The target is phosphinothricin acetyltransferase from Weissella soli.

Target sequence: MTIRLATKADIPVMMDIYNQAVVRQGITADLTPKTLANREAWFAEHENDEQHPLFAYVNEAGMVVGYGYLGSFIDREGYDQVAELSYYFDHAAQGQGYGTKMVDWLINKALDLHYRKLIAIVAAGNVPSGKILSKFEFTLKGLLPEVMYTGAQFVDVEYWYLDISDRIWD

Starting minibinder sequence: SSEEEKEEELAKVEQVSRFLSEQAEVAIKAYADDPELLKSYMRAYYNIFKNRMKGYPDSELVKEFKELYKKVMQ

In silico complex, binder last:
Amino acid sequence: MTIRLATKADIPVMMDIYNQAVVRQGITADLTPKTLANREAWFAEHENDEQHPLFAYVNEAGMVVGYGYLGSFIDREGYDQVAELSYYFDHAAQGQGYGTKMVDWLINKALDLHYRKLIAIVAAGNVPSGKILSKFEFTLKGLLPEVMYTGAQFVDVEYWYLDISDRIWD
Amino acid sequence: SSEEEKEEELAKVEQVSRFLSEQAEVAIKAYADDPELLKSYMRAYYNIFKNRMKGYPDSELVKEFKELYKKVMQ
């Protein structure tokens, strides 16, 4: 298996993986599937910003089964040293430890980029994501009750936090 | 019930798969003048369909996509 920077050729599979999360509800705040054009624009934002890298997870068969990225937490200068950590995996590829490897990869990349803090924003009830984040010492620092509409109901949103400012890098 | 859960799962798979097919058609129209990018996108779409639809080789969606893929990849 390999984790690498995503390329334009990866956009269709990343779009499909994301849209799986959209139609299953309760994972992402988007309610309707995202178009190719939307994902191309999203990809271009990451491609043009070395502070917000986007990675594809490639299995041993050479197939992209997931992706992960560092994004802006809040787009204001005072938050420039905080990144949001996000990842998504093909439904058929879940439960195989891939998310754990991606989070480890993203933490190391965040250290390379000199981030001080990482935030993960997770819909409540996404137990697999909470378990993965806990392995890396993320802690739940905030819960906003019933703020996210899923298409069927309102759910809580959790803010998971990791301080990496005291870790060695050079 | 278990039967209702299976039907709901199949509906979600069909929903996302049909949307994917629609986006492949959009790509063909949008990138007629960039054949290398279009071919890379179509290979990606084909691989997704191939793996997802192993259990449904005779579905109309699979048949439609195979014809679309052949047309582009000639």

All structures here are computer models, and the effects on binding are predictions that no experiment has tested.

## Round 1: positions 23 and 52

Q: What happens to binding if we put Q23→S/R52→E into the starting binder?

A: It is predicted to get much weaker, with no reliable binding pose. On binder helix 1, Q23 lies against target M15 and T35 and hydrogen-bonds to the backbone of target L36, probably beyond serine's reach. On helix 2, R52 forms a salt bridge with target D16, which glutamate would tend to repel. Either change could be responsible.

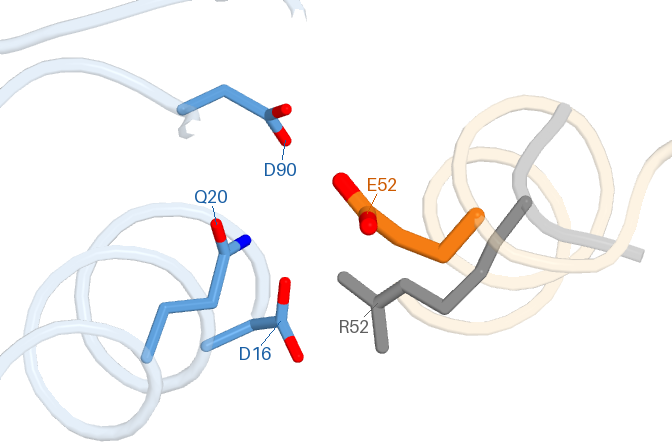
R52→E near target D16, Q20 and D90, with the variant overlaid on the earlier pose (old side chain gray, new orange, target residues blue). These views use one predicted model apiece and draw its polar contacts as dashes; the text goes by what most predictions agree on, which may be fewer bonds.

## Round 2: positions 16 and 48

Q: So if I introduce V16→Y/I48→Y, does binding go down?

A: Yes, it is predicted to drop sharply. Binder V16, on helix 1, rests against target N19 and Q20, while binder I48, on helix 2, meets target V13 and D16. The variant finds no convincing pose, perhaps because tyrosine is too bulky for one or both sites.

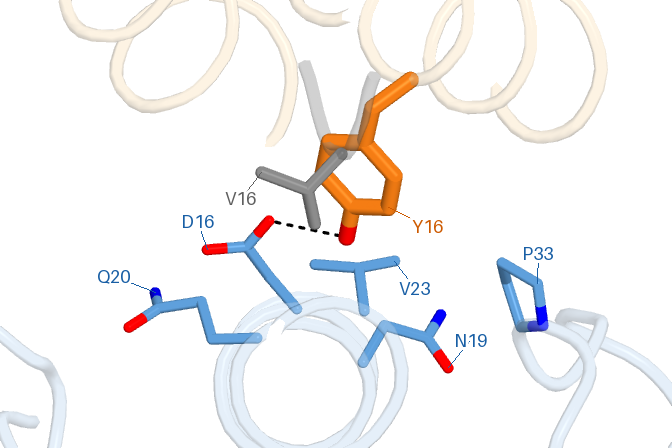
V16→Y among target D16, N19, Q20, V23 and P33.

## Round 3: positions 31 and 48

Q: Y31→F/I48→L would impair recognition of the target. True?

A: True, the prediction is severe impairment, with no dependable pose. Phenylalanine lacks the hydroxyl through which Y31, on binder helix 1, hydrogen-bonds to target E40. Leucine moves the branch point of the side chain facing target V13 and D16. Both changes look conservative, but the polar bond, the exact fit or both may matter.

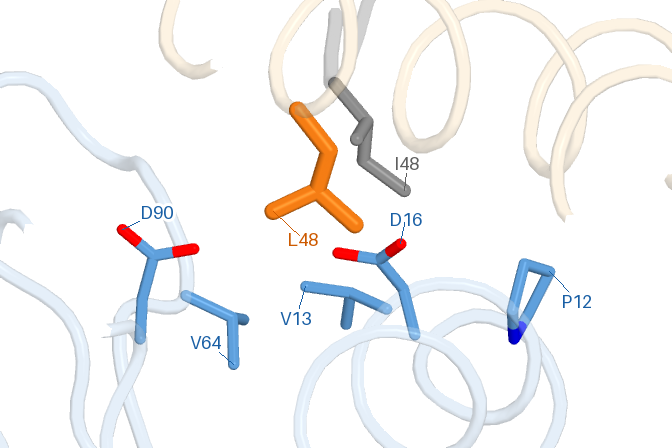
I48→L near target P12, V13 and D16.

## Round 4: positions 12 and 66

Q: Would you please tell me where K12→F/K66→E stands relative to the best design so far?

A: Behind it in predicted binding. On binder helix 1, phenylalanine keeps K12's contacts with target V23 and R24 and adds Q20 and H91. Binder E9 gains a hydrogen bond to target H91, but binder V16 trades target N19 for V23, and binder F19 loses target T35. Position 66, on helix 3, has no lasting contact either way. The added contacts bring no net benefit, and the cause of the decline is unclear.

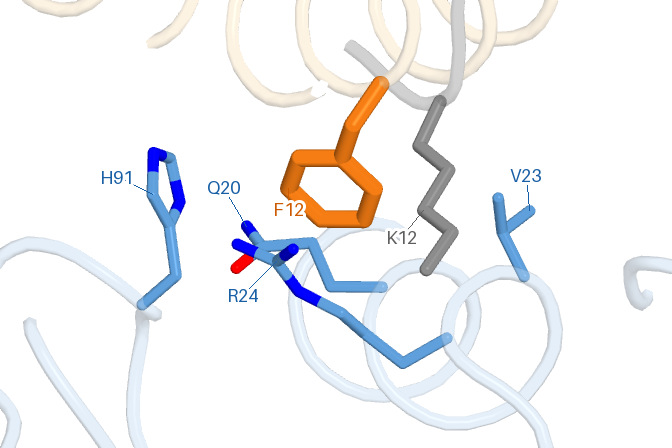
K12→F beside target Q20, V23, R24 and H91.

## Round 5: positions 12 and 52

Q: Does K12→R/R52→N compromise binding relative to the best design so far?

A: Yes, badly, according to the model, which cannot place the binder with confidence. Arginine preserves the charge beside target V23 and R24, though with a broader tip. Asparagine is short and neutral, so it cannot replace binder R52's salt bridge to target D16. That loss is a plausible cause, but it is not tested alone.

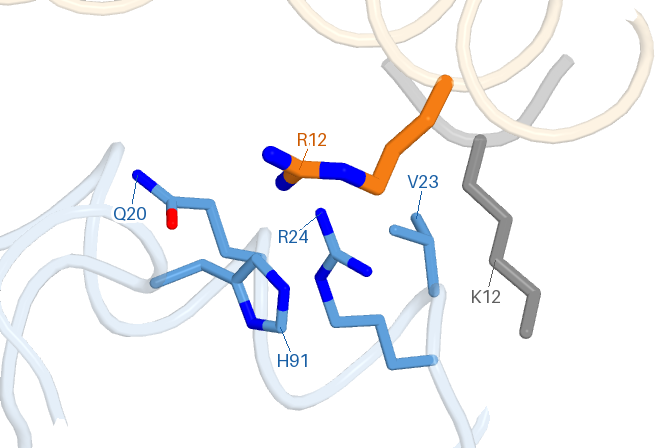
K12→R near target Q20, V23, R24 and H91, with the variant overlaid on the earlier pose.

## Round 6: positions 20 and 40

Q: Good or bad for binding: L20→A/S40→M?

A: Good, the model predicts. On binder helix 1, L20 presses against target D16, whereas alanine only grazes M15 and D16. On helix 2, S40 hardly reaches target A9, whereas methionine settles against K8 and A9. The gain may come from less nonpolar bulk beside a charged group, from methionine's longer reach, or from both. Both mutations are carried forward.

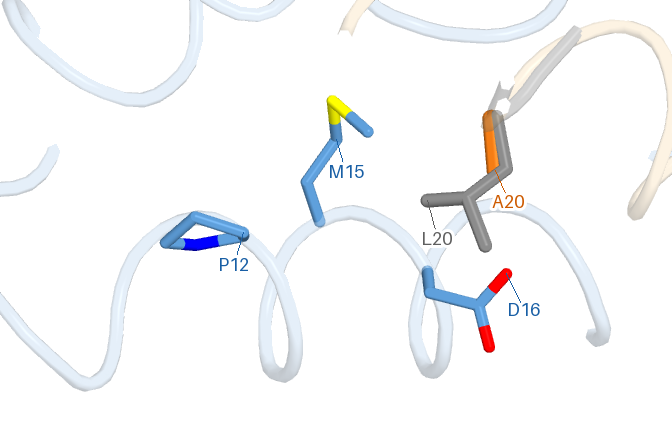
L20→A near target P12, M15 and D16.

## Round 7: positions 15 and 19

Q: What happens to binding if we go with Q15→R/F19→M?

A: It is expected to weaken greatly, and no trustworthy pose emerges. On binder helix 1, Q15 touches target V23, and F19 lies against the target loop of P33, K34 and T35. Methionine gives up the flat ring that probably suits this loop, while arginine may bring unwelcome positive charge near target R24.

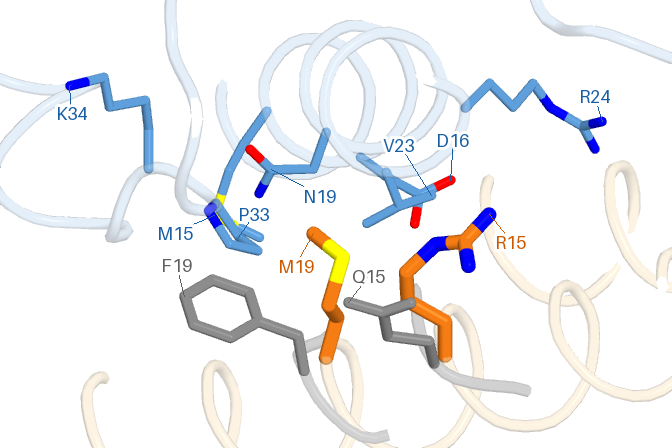
Q15→R/F19→M near target V23, R24, P33 and K34, with the variant overlaid on the earlier pose.

## Round 8: positions 19 and 51

Q: So if I introduce F19→M/N51→F, does binding go down?

A: Yes, the predicted drop is large. Binder M19 meets target N19, V23 and P33 but lets go of K34 and T35. On helix 2, F51 keeps N51's contact with target M63 and adds V65, D90 and A92, and binder R52 gains a salt bridge to target D90. Meanwhile, binder K12, V16 and Y31 lose their packing against target R24, N19 and E40, respectively. The new contacts apparently cannot offset the losses.

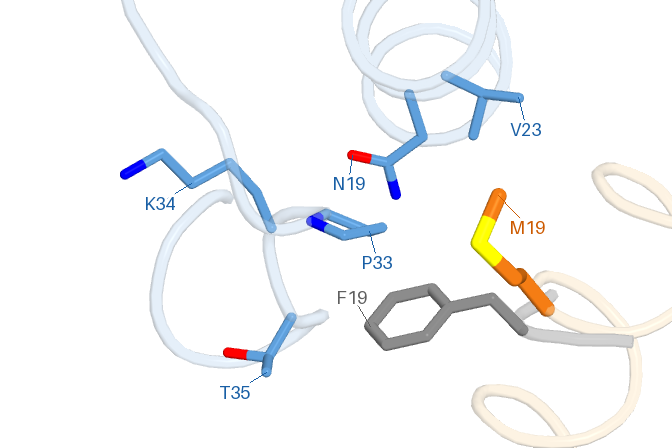
F19→M beside target N19, V23, P33, K34 and T35.

## Round 9: positions 37 and 44

Q: L37→M/A44→H would impair recognition of the target. True?

A: True, recognition is predicted to suffer heavily, leaving no credible pose. Both positions are on binder helix 2, where L37 only brushes target K8 and A44 sits against target P12. A site that fits alanine may have no room for histidine's ring, though methionine could also contribute.

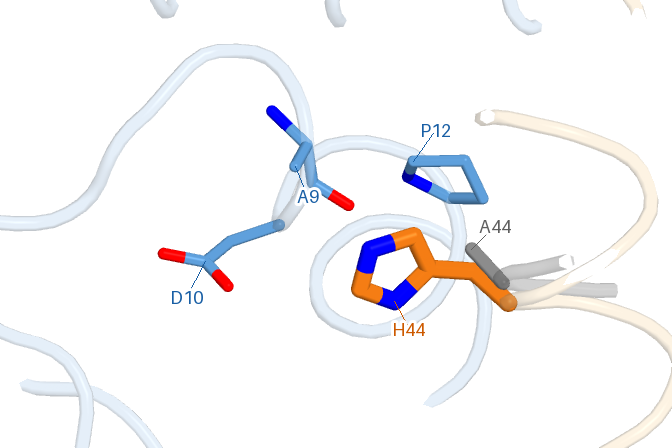
A44→H near target A9, D10 and P12.

## Round 10: positions 19 and 51

Q: Would you please tell me where F19→P/N51→E stands relative to the best design so far?

A: Far behind in predicted binding, with no settled pose. Proline removes the binder's ring from target P33, K34 and T35, and it probably distorts helix 1 because it cannot donate a backbone hydrogen bond. Glutamate puts a charge where binder N51 meets the nonpolar target M63, which may add to the cost.

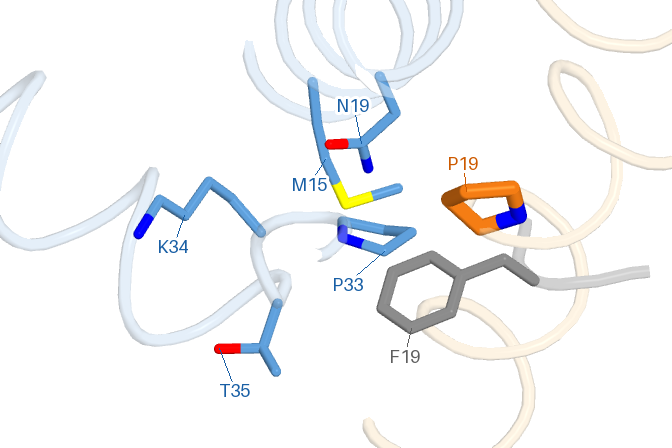
F19→P near target P33, K34 and T35, with the variant overlaid on the earlier pose.

## Round 11: positions 9 and 16

Q: Does E9→L/V16→T compromise binding relative to the best design so far?

A: Yes, the computed loss is large. On binder helix 1, leucine gives up E9's salt bridge to target R24 and only skims H91. Threonine resembles valine in shape but is polar, and it contacts target Q20 and V23 instead of N19 and Q20. The missing charge pair and the shifted packing may both hurt.

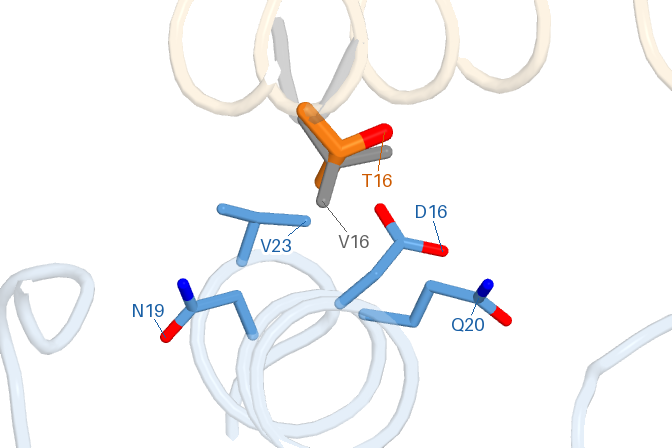
V16→T among target D16, N19, Q20 and V23.

## Round 12: positions 9 and 19

Q: Good or bad for binding: E9→F/F19→Y?

A: Very bad in the model, which offers no reliable pose. Phenylalanine at binder position 9 cannot form a salt bridge with target R24. Tyrosine keeps the ring at position 19, but its hydroxyl may be hard to accommodate against target P33, K34 and T35.

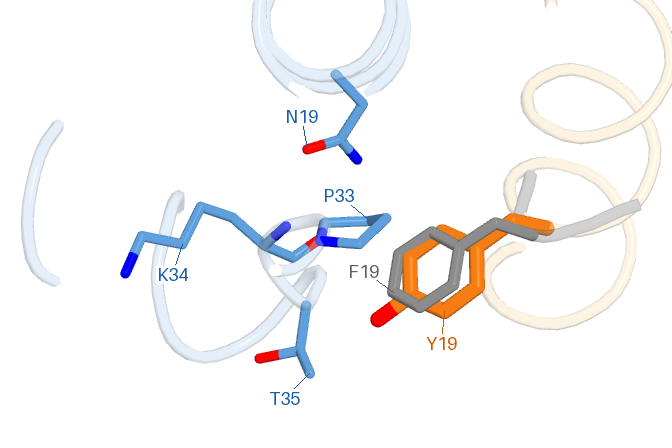
F19→Y beside target N19, P33, K34 and T35.

## Round 13: positions 45 and 53

Q: What happens to binding if we go with Y45→F/M53→F?

A: It is predicted to improve. On binder helix 2, F45 touches target P12 and M15 just as Y45 does, and shedding the hydroxyl may suit these nonpolar partners. Position 53 makes no lasting target contact before or after, so any effect there is probably indirect. Binder K12 also gains a hydrogen bond to the backbone of target V23, and binder R52 a salt bridge to target D90. Neither mutation can be credited alone, and both are carried forward.

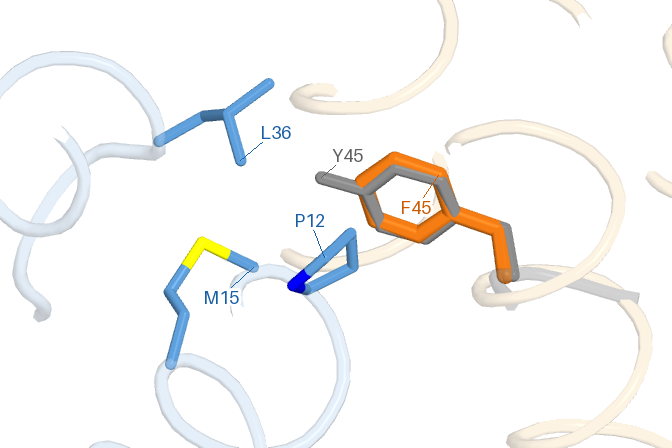
Y45→F near target P12, M15 and L36.

## Round 14: positions 12 and 52

Q: So if I introduce K12→F/R52→H, does binding go down?

A: Yes, it is expected to fall steeply. Binder F12 loses lysine's hydrogen bond and barely reaches target V23. Binder H52, shorter than arginine and mostly neutral, abandons target D16 and D90. The binder shifts, gaining contacts with target P12 and L36, while its E9, Q15 and V16 part from target R24, V23 and N19, respectively. This suggests that an anchor has been lost.

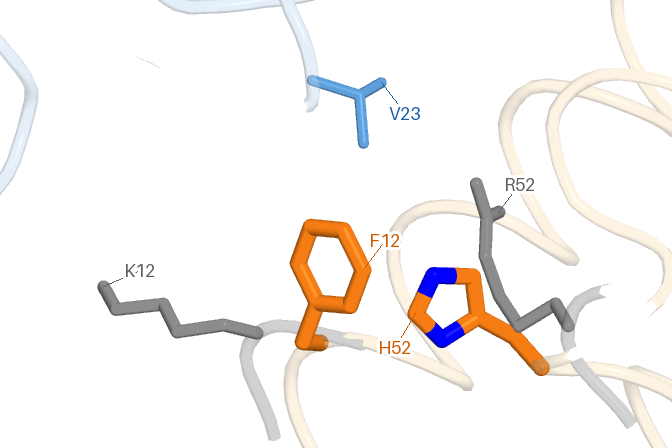
K12→F/R52→H with target V23, the old binder overlaid on the new pose.

## Round 15: positions 12 and 39

Q: K12→F/K39→E would impair recognition of the target. True?

A: Not true; predicted recognition stays about level. Binder F12 lies against target Q20, V23, R24 and H91, perhaps making up for lysine's lost hydrogen bond. Binder V16 swaps target N19 for V23, and position 39, on helix 2, stays out of steady contact. Phenylalanine can therefore be tolerated at position 12, which points toward R52→H as the main trouble in round 14. Neither mutation is kept.

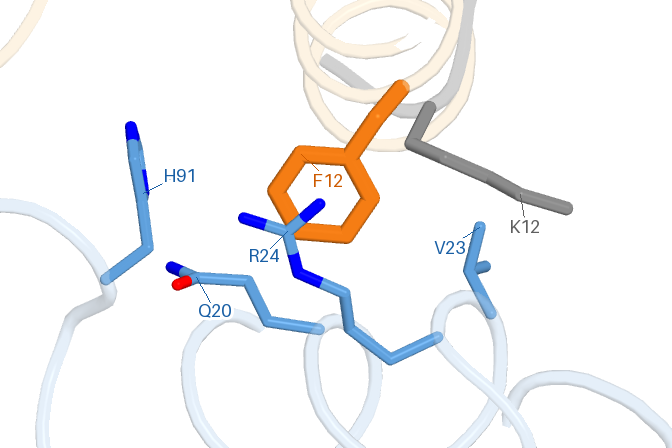
K12→F against target Q20, V23, R24 and H91.

## Round 16: positions 9 and 55

Q: Would you please tell me where E9→F/G55→L stands relative to the best design so far?

A: Behind it in predicted binding. Binder F9 rests on target H91 but forfeits the salt bridge to R24. Position 55, in a binder loop, has no steady target contact, though replacing its flexible glycine could disturb the end of helix 2. That would fit binder N51 losing target M63 and binder R52 losing target D90.

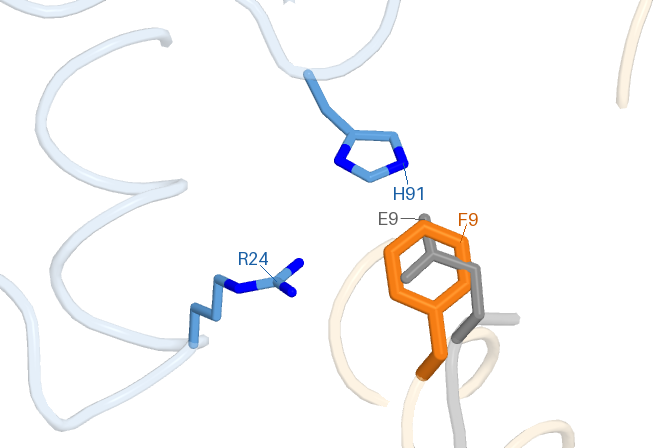
E9→F near target R24 and H91.

## Round 17: positions 52 and 60

Q: Does R52→H/E60→P compromise binding relative to the best design so far?

A: Yes, severely, by the prediction. Binder H52 loses the salt bridges to target D16 and D90 and merely grazes V23. The pose shifts again, adding contacts with target I11 and P12 while binder E9, K12 and Q15 lose interactions with target R24 and V23. Position 60 makes no steady contact, although proline could unsettle helix 3. The resemblance to round 14 implicates the loss of arginine.

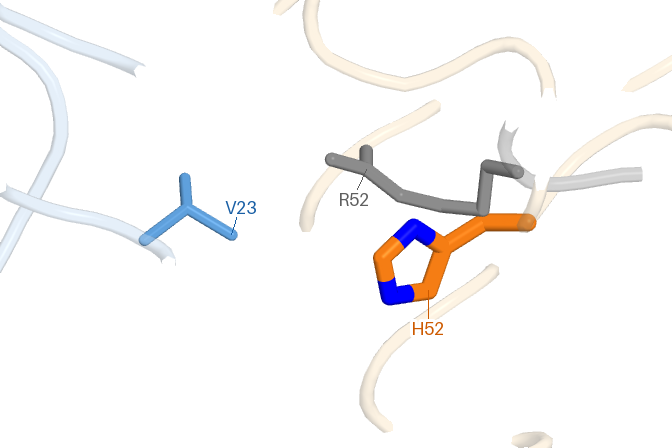
R52→H with target V23, the old binder overlaid on the new pose.

## Round 18: positions 23 and 40

Q: Good or bad for binding: Q23→T/M40→L?

A: Bad, as modelled. Binder T23 touches target M15 and L36, but lacks glutamine's contact with T35 and its hydrogen bond to the L36 backbone. Binder L40 keeps target A9 but loses K8. Both replacements are shorter, so reduced reach is a likely explanation.

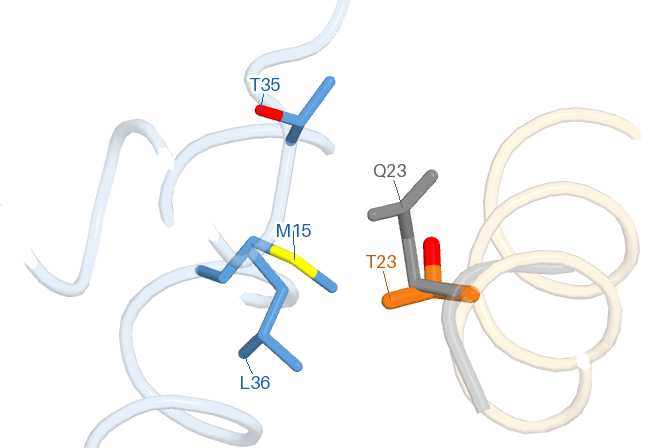
Q23→T beside target M15, T35 and L36.

## The best design

The best design overall comes from round 13 and carries L20→A/S40→M/Y45→F/M53→F. It has a confidently modelled interface and is predicted to bind far better than the starting design.

Final sequence: SSEEEKEEELAKVEQVSRFASEQAEVAIKAYADDPELLKMYMRAFYNIFKNRFKGYPDSELVKEFKELYKKVMQ

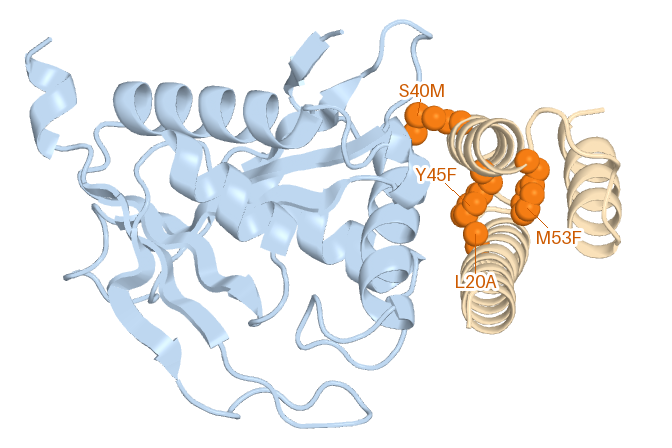
The final complex, with the target pale blue, the binder pale orange and side chains that differ from the start as orange spheres.

## What this target wants from a binder

The predictions favor well-placed charged and polar anchors: binder R52 for target D16 and D90, binder E9 for target R24, binder Q23 for the backbone of target L36, and binder Y31 and Y41 for target E40. Every variant that replaces R52, E9, Q23 or Y31 fares worse, though always alongside a second mutation. Y41 is never varied.

Around these anchors, the models favor closely fitted nonpolar side chains. Binder F19 covers the target loop from P33 to T35, binder V16 meets target N19 and Q20, and binder A44, F45 and I48 gather around target P12. The favored pairs are a small residue at binder position 20 with a long methionine reaching target K8 and A9 from position 40, and phenylalanines at positions 45 and 53. Binder K12 serves well at target V23 and R24, where phenylalanine at best breaks even.

The predictions argue against removing the salt bridges, shortening binder position 23, adding bulk at 16, 44 or 48, and replacing F19 with methionine, proline or tyrosine. Extra contacts do not appear to help when they come at the expense of the existing fit.